Target, a 2-dehydro-3-deoxyphosphogluconate aldolase from Bacillaceae: MNLFDTLLEEKIIAILRNVPSSKVIPTAQALTDGGIKLLEITMNSEKALESIYQIRNIYDQDDVFIGAGTVLNKEMAEEAVEAGAQFLISPNLDTSVISYANKHNIDVWPGVMTPTEMVNAWNAGAKAVKLYPAGTLGPQYIKDIKAPLDNIPIIATGGINIENLETYFEAGADAIGVGGQLVQLKLIENNKFEDLEKLAEQFVKTITYGGLLHD

Starting 64-residue minibinder: MSEELRREFEELIREIRELQERLGDEEIKYMLRFAERLYASGAKGKTEALIDVLRRFIAYVRSR

The target site was mostly helical, with hydrophobic Ile25, Pro26, Ile58 and Phe193 among charged residues such as Lys23, Asp33, Glu194 and Glu197. The binder faced it mainly with helix 2. All structures here were computed, and every judgment of binding came from interface scoring rather than experiment.

## Variant 1

Binder Arg37 to Met with Lys44 to Ser was far inferior by the score to the starting design, the first incumbent. Arg37 had formed a salt bridge with target Asp33, which methionine cannot make, while Lys44 had no stable contact. The variant could not be placed reliably, and neither mutation was isolated.

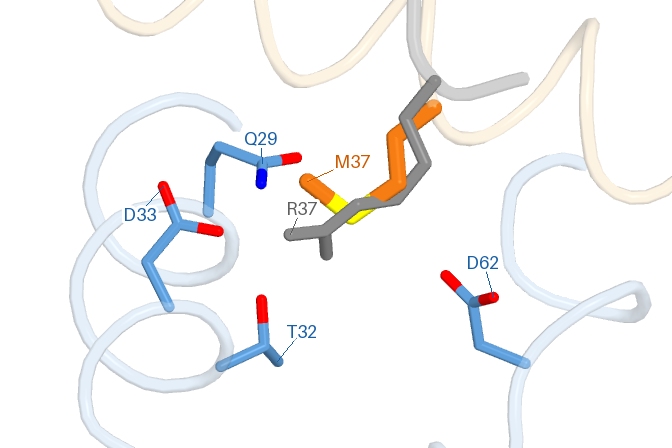
Arg37 to Met on the earlier pose near target Gln29 and Asp33, with the old side chain gray, the new one orange and target residues blue. Only one of the repeated predictions is pictured each time, with dashes for its possible hydrogen bonds; the text counts only contacts that most of the models share.

## Variant 2

Binder Arg33 to Ser gave a much poorer predicted binder. Arginine had lain against target Gln29 and bridged the acidic Asp33 and Glu197. Short, neutral serine probably could not replace these links, and no dependable pose emerged.

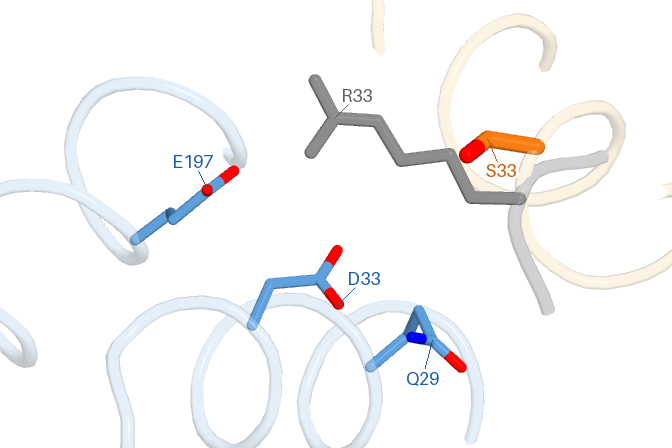
Arg33 to Ser, with target Gln29, Asp33 and Glu197.

## Variant 3

The predicted effect of binder Arg33 to Tyr was negative, and the pose was again uncertain. Tyrosine restored bulk without charge, so both substitutions suggested that the two target carboxylates favored a cation.

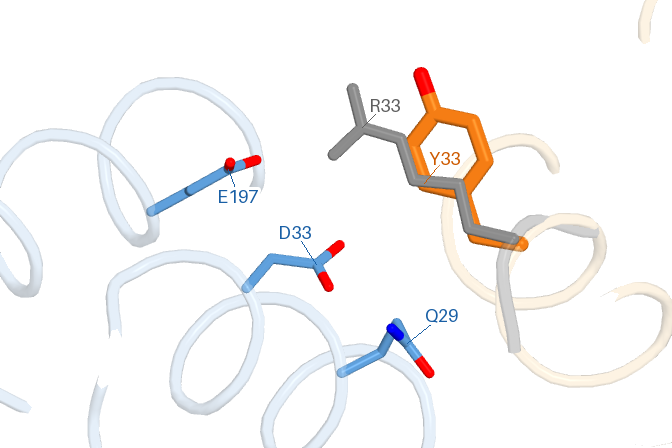
Arg33 to Tyr, with target Gln29, Asp33 and Glu197.

## Variant 4

Binder Tyr30 to Ala with Met31 to Glu was far less likely to bind, by the model. Tyr30 had nestled among target Pro26, Gln29, Ala30, Phe193 and Glu194, touching and hydrogen-bonding to Glu197, while Met31 covered target Ile25. Removing the ring or placing a charge beside isoleucine could each explain why no clear pose remained.

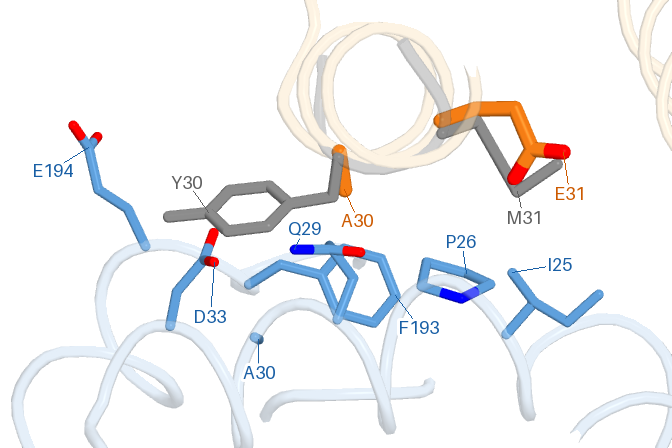
Tyr30 to Ala and Met31 to Glu on the earlier pose, near target Ile25, Pro26 and Phe193.

## Variant 5

Binder Tyr30 to Met alone was inferior by the score and lacked a trustworthy pose. Methionine is hydrophobic, but offers neither a flat ring nor the hydroxyl for target Glu197, and either may have mattered.

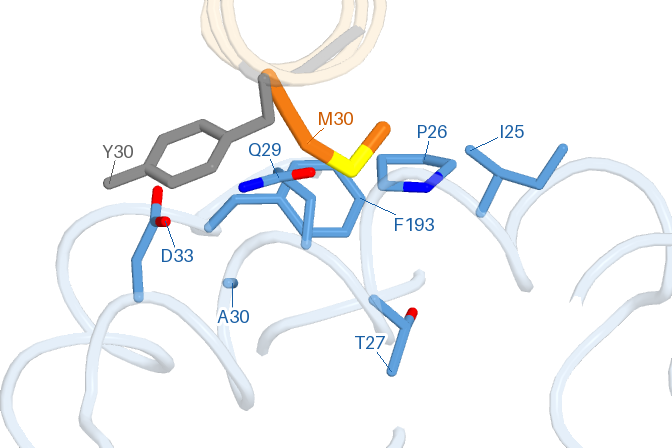
Tyr30 to Met on the earlier pose, near target Pro26, Gln29 and Phe193.

## Variant 6

Binder Glu27 to Arg had a large negative predicted effect. Glutamate had paired with target Lys23 and rested against Asn191 and Phe193. The variant's position was unresolved, plausibly because charge reversal turned attraction into repulsion.

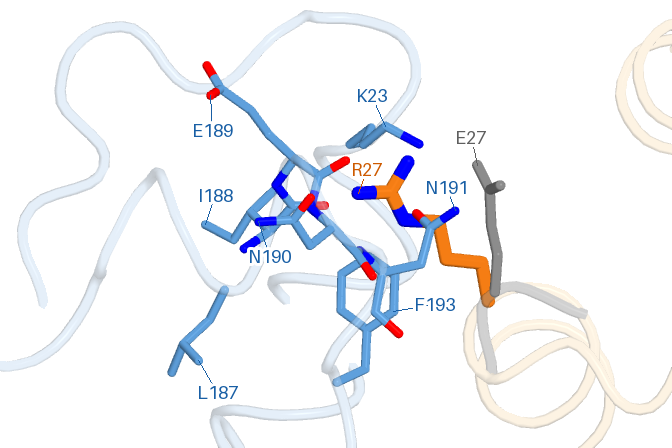
Glu27 to Arg on the earlier pose, near target Lys23, Asn191 and Phe193.

## Variant 7

Binder Glu27 to Gln with Tyr30 to Lys made a far poorer predicted binder, with no reliable placement. Glutamine removed the charge that had paired with target Lys23, and lysine brought a charge to the largely nonpolar surface under Tyr30. Their contributions could not be separated.

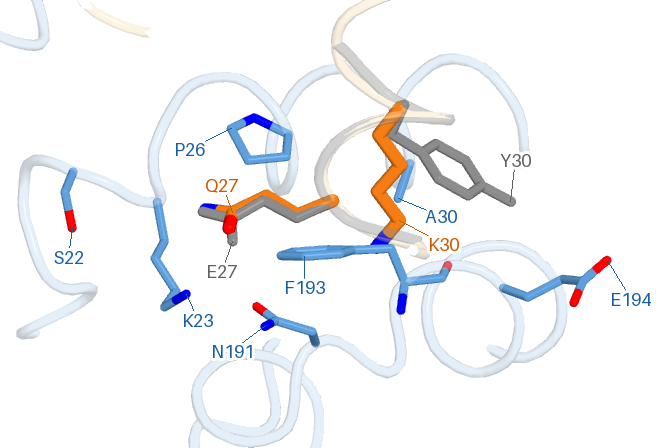
Glu27 to Gln and Tyr30 to Lys on the earlier pose, near target Lys23, Pro26 and Phe193.

## Variant 8

By the score, binder Glu26 to Phe with Tyr30 to Trp was greatly inferior. Despite the nearby negative charge of target Glu194, Glu26 had accepted hydrogen bonds from the backbone of Phe193 and Glu194. Phenylalanine cannot do this, and tryptophan may have crowded the tyrosine site. The pose was indeterminate.

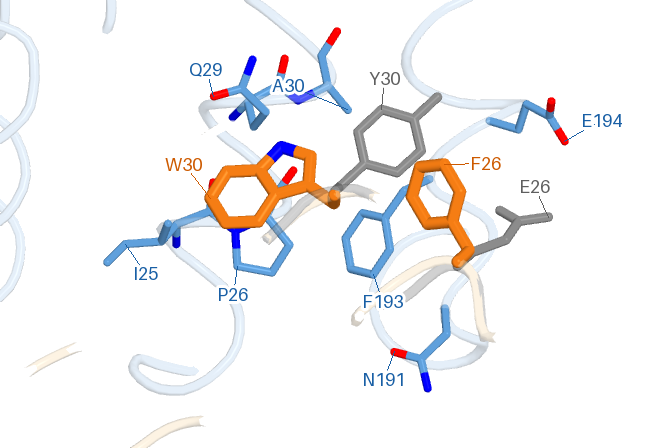
Glu26 to Phe and Tyr30 to Trp on the earlier pose, near target Pro26, Phe193 and Glu194.

## Variant 9

Binder Tyr30 to Phe with Arg37 to Ala was much less likely to bind, by the model. The ring remained, but the groups that had engaged target Glu197 and Asp33 were both gone. Either loss might account for the unsettled pose.

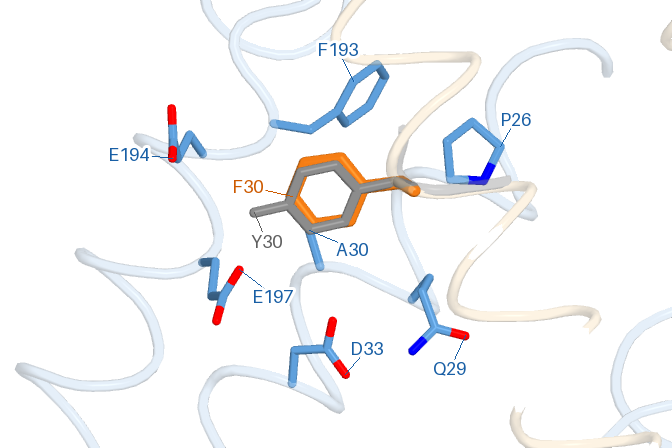
Tyr30 to Phe on the earlier pose, near target Pro26, Phe193 and Glu197.

## Variant 10

For binder Met31 to Glu with Phe34 to His, the predicted effect was strongly negative. Both original residues had touched target Ile25, and Phe34 also reached Gln29, Ile58 and Tyr59. More polar side chains probably suited this hydrophobic patch poorly, and no credible pose resulted.

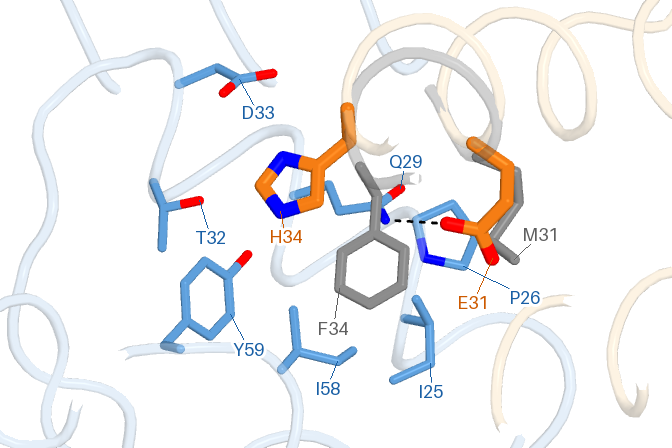
Met31 to Glu and Phe34 to His, with target Ile25, Ile58 and Tyr59.

## Variant 11

Binder Phe34 to Val was far superior by the score and became the incumbent. Valine kept target Ile25, Gln29 and Ile58 but gave up Tyr59. Binder Leu50 newly met target Asn57 and Ile58, while Tyr30 lost its packing against target Glu197 but kept the hydrogen bond. A compact hydrophobic residue may have let helix 3 settle closer.

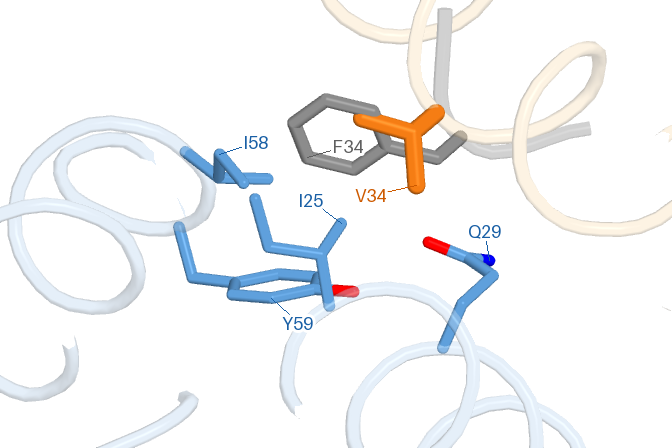
Phe34 to Val, with target Ile25, Gln29, Ile58 and Tyr59.

## Variant 12

Binder Tyr30 to Met with Lys46 to Asp was a much poorer predicted binder than the new incumbent. It removed the tyrosine that bonded to target Glu197 and reversed the charge of a loop residue that had leaned on target Asn57. With no dependable pose, the contacts could not distinguish the two effects.

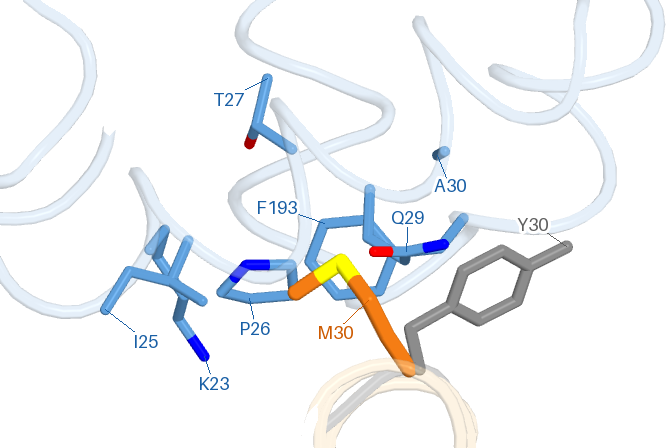
Tyr30 to Met on the earlier pose, near target Pro26, Gln29 and Phe193.

## Variant 13

Binder Glu26 to Ser with Arg33 to Leu was far inferior by the score. The pose moved, and Ser26 only grazed target Asn191, without the backbone hydrogen bonds to Phe193 and Glu194. Leu33 held no lasting contact where arginine had bridged target Asp33 and Glu197, and binder Lys29 lost target Glu194. New contacts, including binder Arg37 with target Asp33, apparently did not compensate.

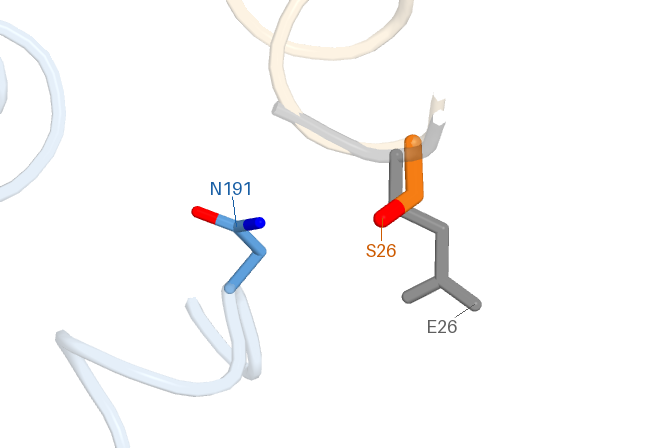
Glu26 to Ser near target Asn191, with the old binder laid onto the new pose.

## Variant 14

Binder Tyr30 to Met, now alone on the Val34 incumbent, had a strongly negative predicted effect. Methionine still touched target Pro26, Gln29, Ala30 and Phe193, but lost Glu194 and the hydrogen bond to Glu197. Binder Arg37, which in this incumbent paired with target Asp62, switched to Asp63. Nonpolar packing alone seemed insufficient at position 30.

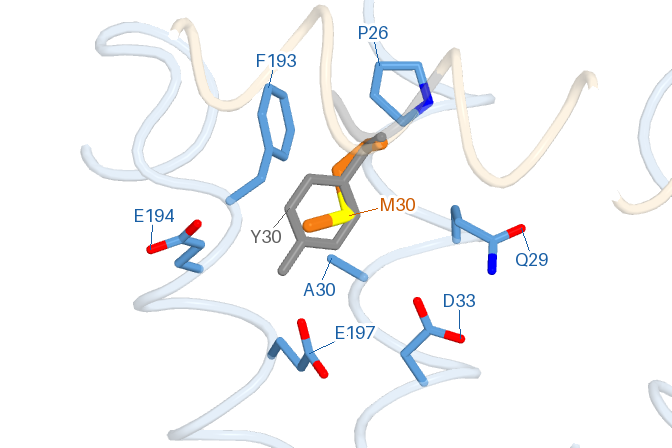
Tyr30 to Met, with target Pro26, Phe193, Glu194 and Glu197.

## Variant 15

Binder Val34 to Leu with Lys46 to Gly was less likely to bind, by the model. Leucine reached target Tyr59 but lost Ile25, and glycine only brushed target Asn57 and Ile58. Binder Arg37 left target Tyr59 and Asp62 for Asp33. The result fitted a preference for a small residue at position 34, although the loop mutation could also have been responsible.

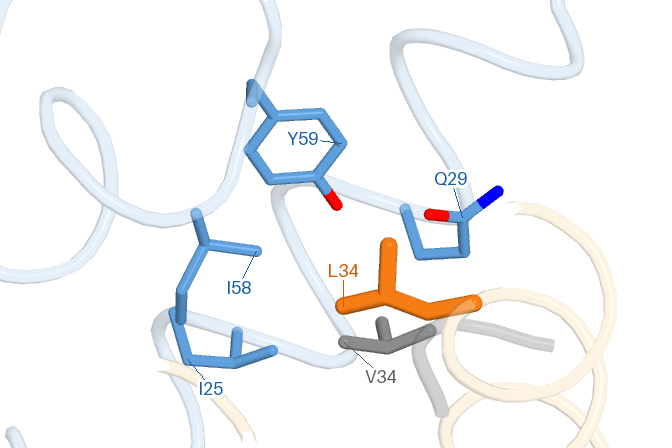
Val34 to Leu, with target Ile25, Gln29, Ile58 and Tyr59.

## Variant 16

Binder Ser41 to Arg yielded a poorer predicted binder. Serine had made no persistent contact, whereas arginine formed a salt bridge with target Asp63. However, the binder shifted, and its Glu26 lost target Lys192 and both backbone hydrogen bonds. The new ion pairs at this and other positions probably did not repay that loss.

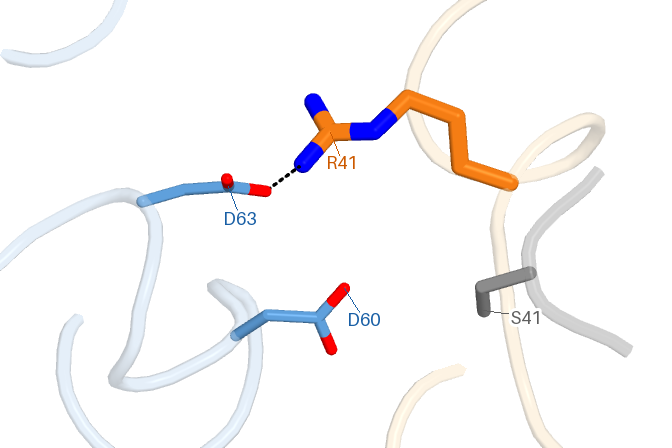
Ser41 to Arg, with target Asp60 and Asp63.

## Variant 17

Binder Arg37 to Phe was markedly inferior by the score and could not be positioned with confidence. Arginine had lain against target Tyr59 while pairing with Asp62. Phenylalanine could offer packing but no charge, suggesting that this acidic edge favored a cation.

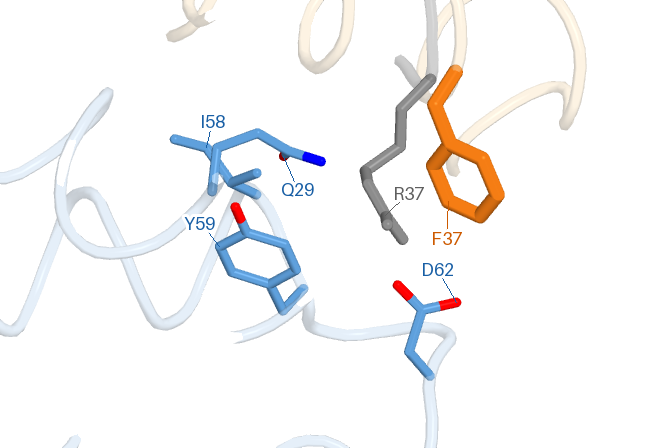
Arg37 to Phe on the earlier pose, near target Tyr59 and Asp62.

## Variant 18

Binder Leu23 to Gln with Lys46 to Asp gave a better predicted binder and became the incumbent. Position 23, in helix 1, had no stable target contact before or after. Where lysine had only rested on target Asn57, Asp46 packed against and hydrogen-bonded to target Tyr53 and made a backbone hydrogen bond with Asn57. Binder Arg37 lost its bridge to target Asp62. The loop contacts offered a plausible explanation, but neither mutation was tested alone.

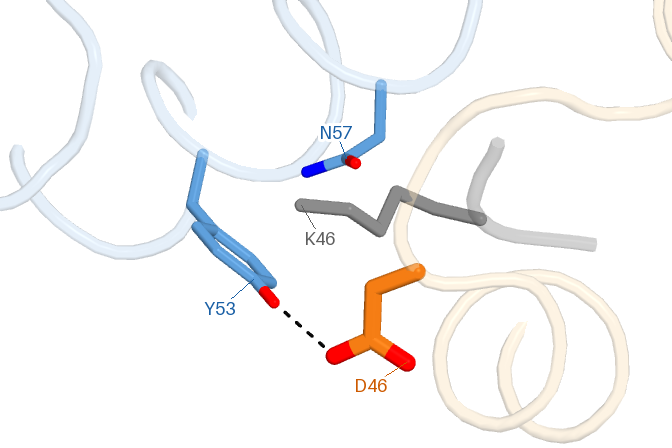
Lys46 to Asp, with target Tyr53 and Asn57.

## Final design and target preferences

Variant 18 was the best overall, carrying Leu23 to Gln, Phe34 to Val and Lys46 to Asp. It was far superior to the start by the score, with a confidently predicted interface.

Final sequence: MSEELRREFEELIREIRELQERQGDEEIKYMLRVAERLYASGAKGDTEALIDVLRRFIAYVRSR

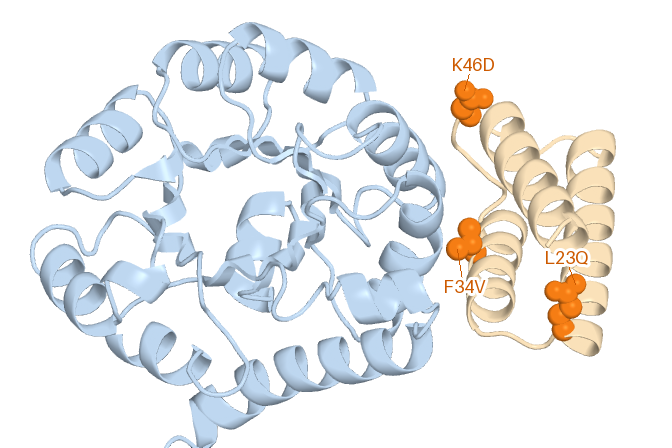
The final complex, with the target pale blue, the binder pale orange and side chains that differ from the start as orange spheres.

The predictions favored tyrosine at binder position 30, packed between target Pro26 and Phe193 and hydrogen-bonded to Glu197. Beside it, they favored compact, hydrophobic Val34 on target Ile25 and Ile58, flanked by the retained Met31 and Leu38.

Around this center, the favored binder residues were Glu27 for target Lys23, Arg33 for target Asp33 and Glu197, and Arg37 for target Tyr59 and a neighboring aspartate, finally Asp63. Binder Glu26 on the backbone of target Phe193 and Glu194, and Asp46 near target Tyr53, were also supported, though only ever mutated in pairs.

The predictions argued against replacing Tyr30, removing the charge at position 33 or 37, reversing it at 27, making 31 and 34 polar together, or adding a peripheral salt bridge that displaced existing hydrogen bonds.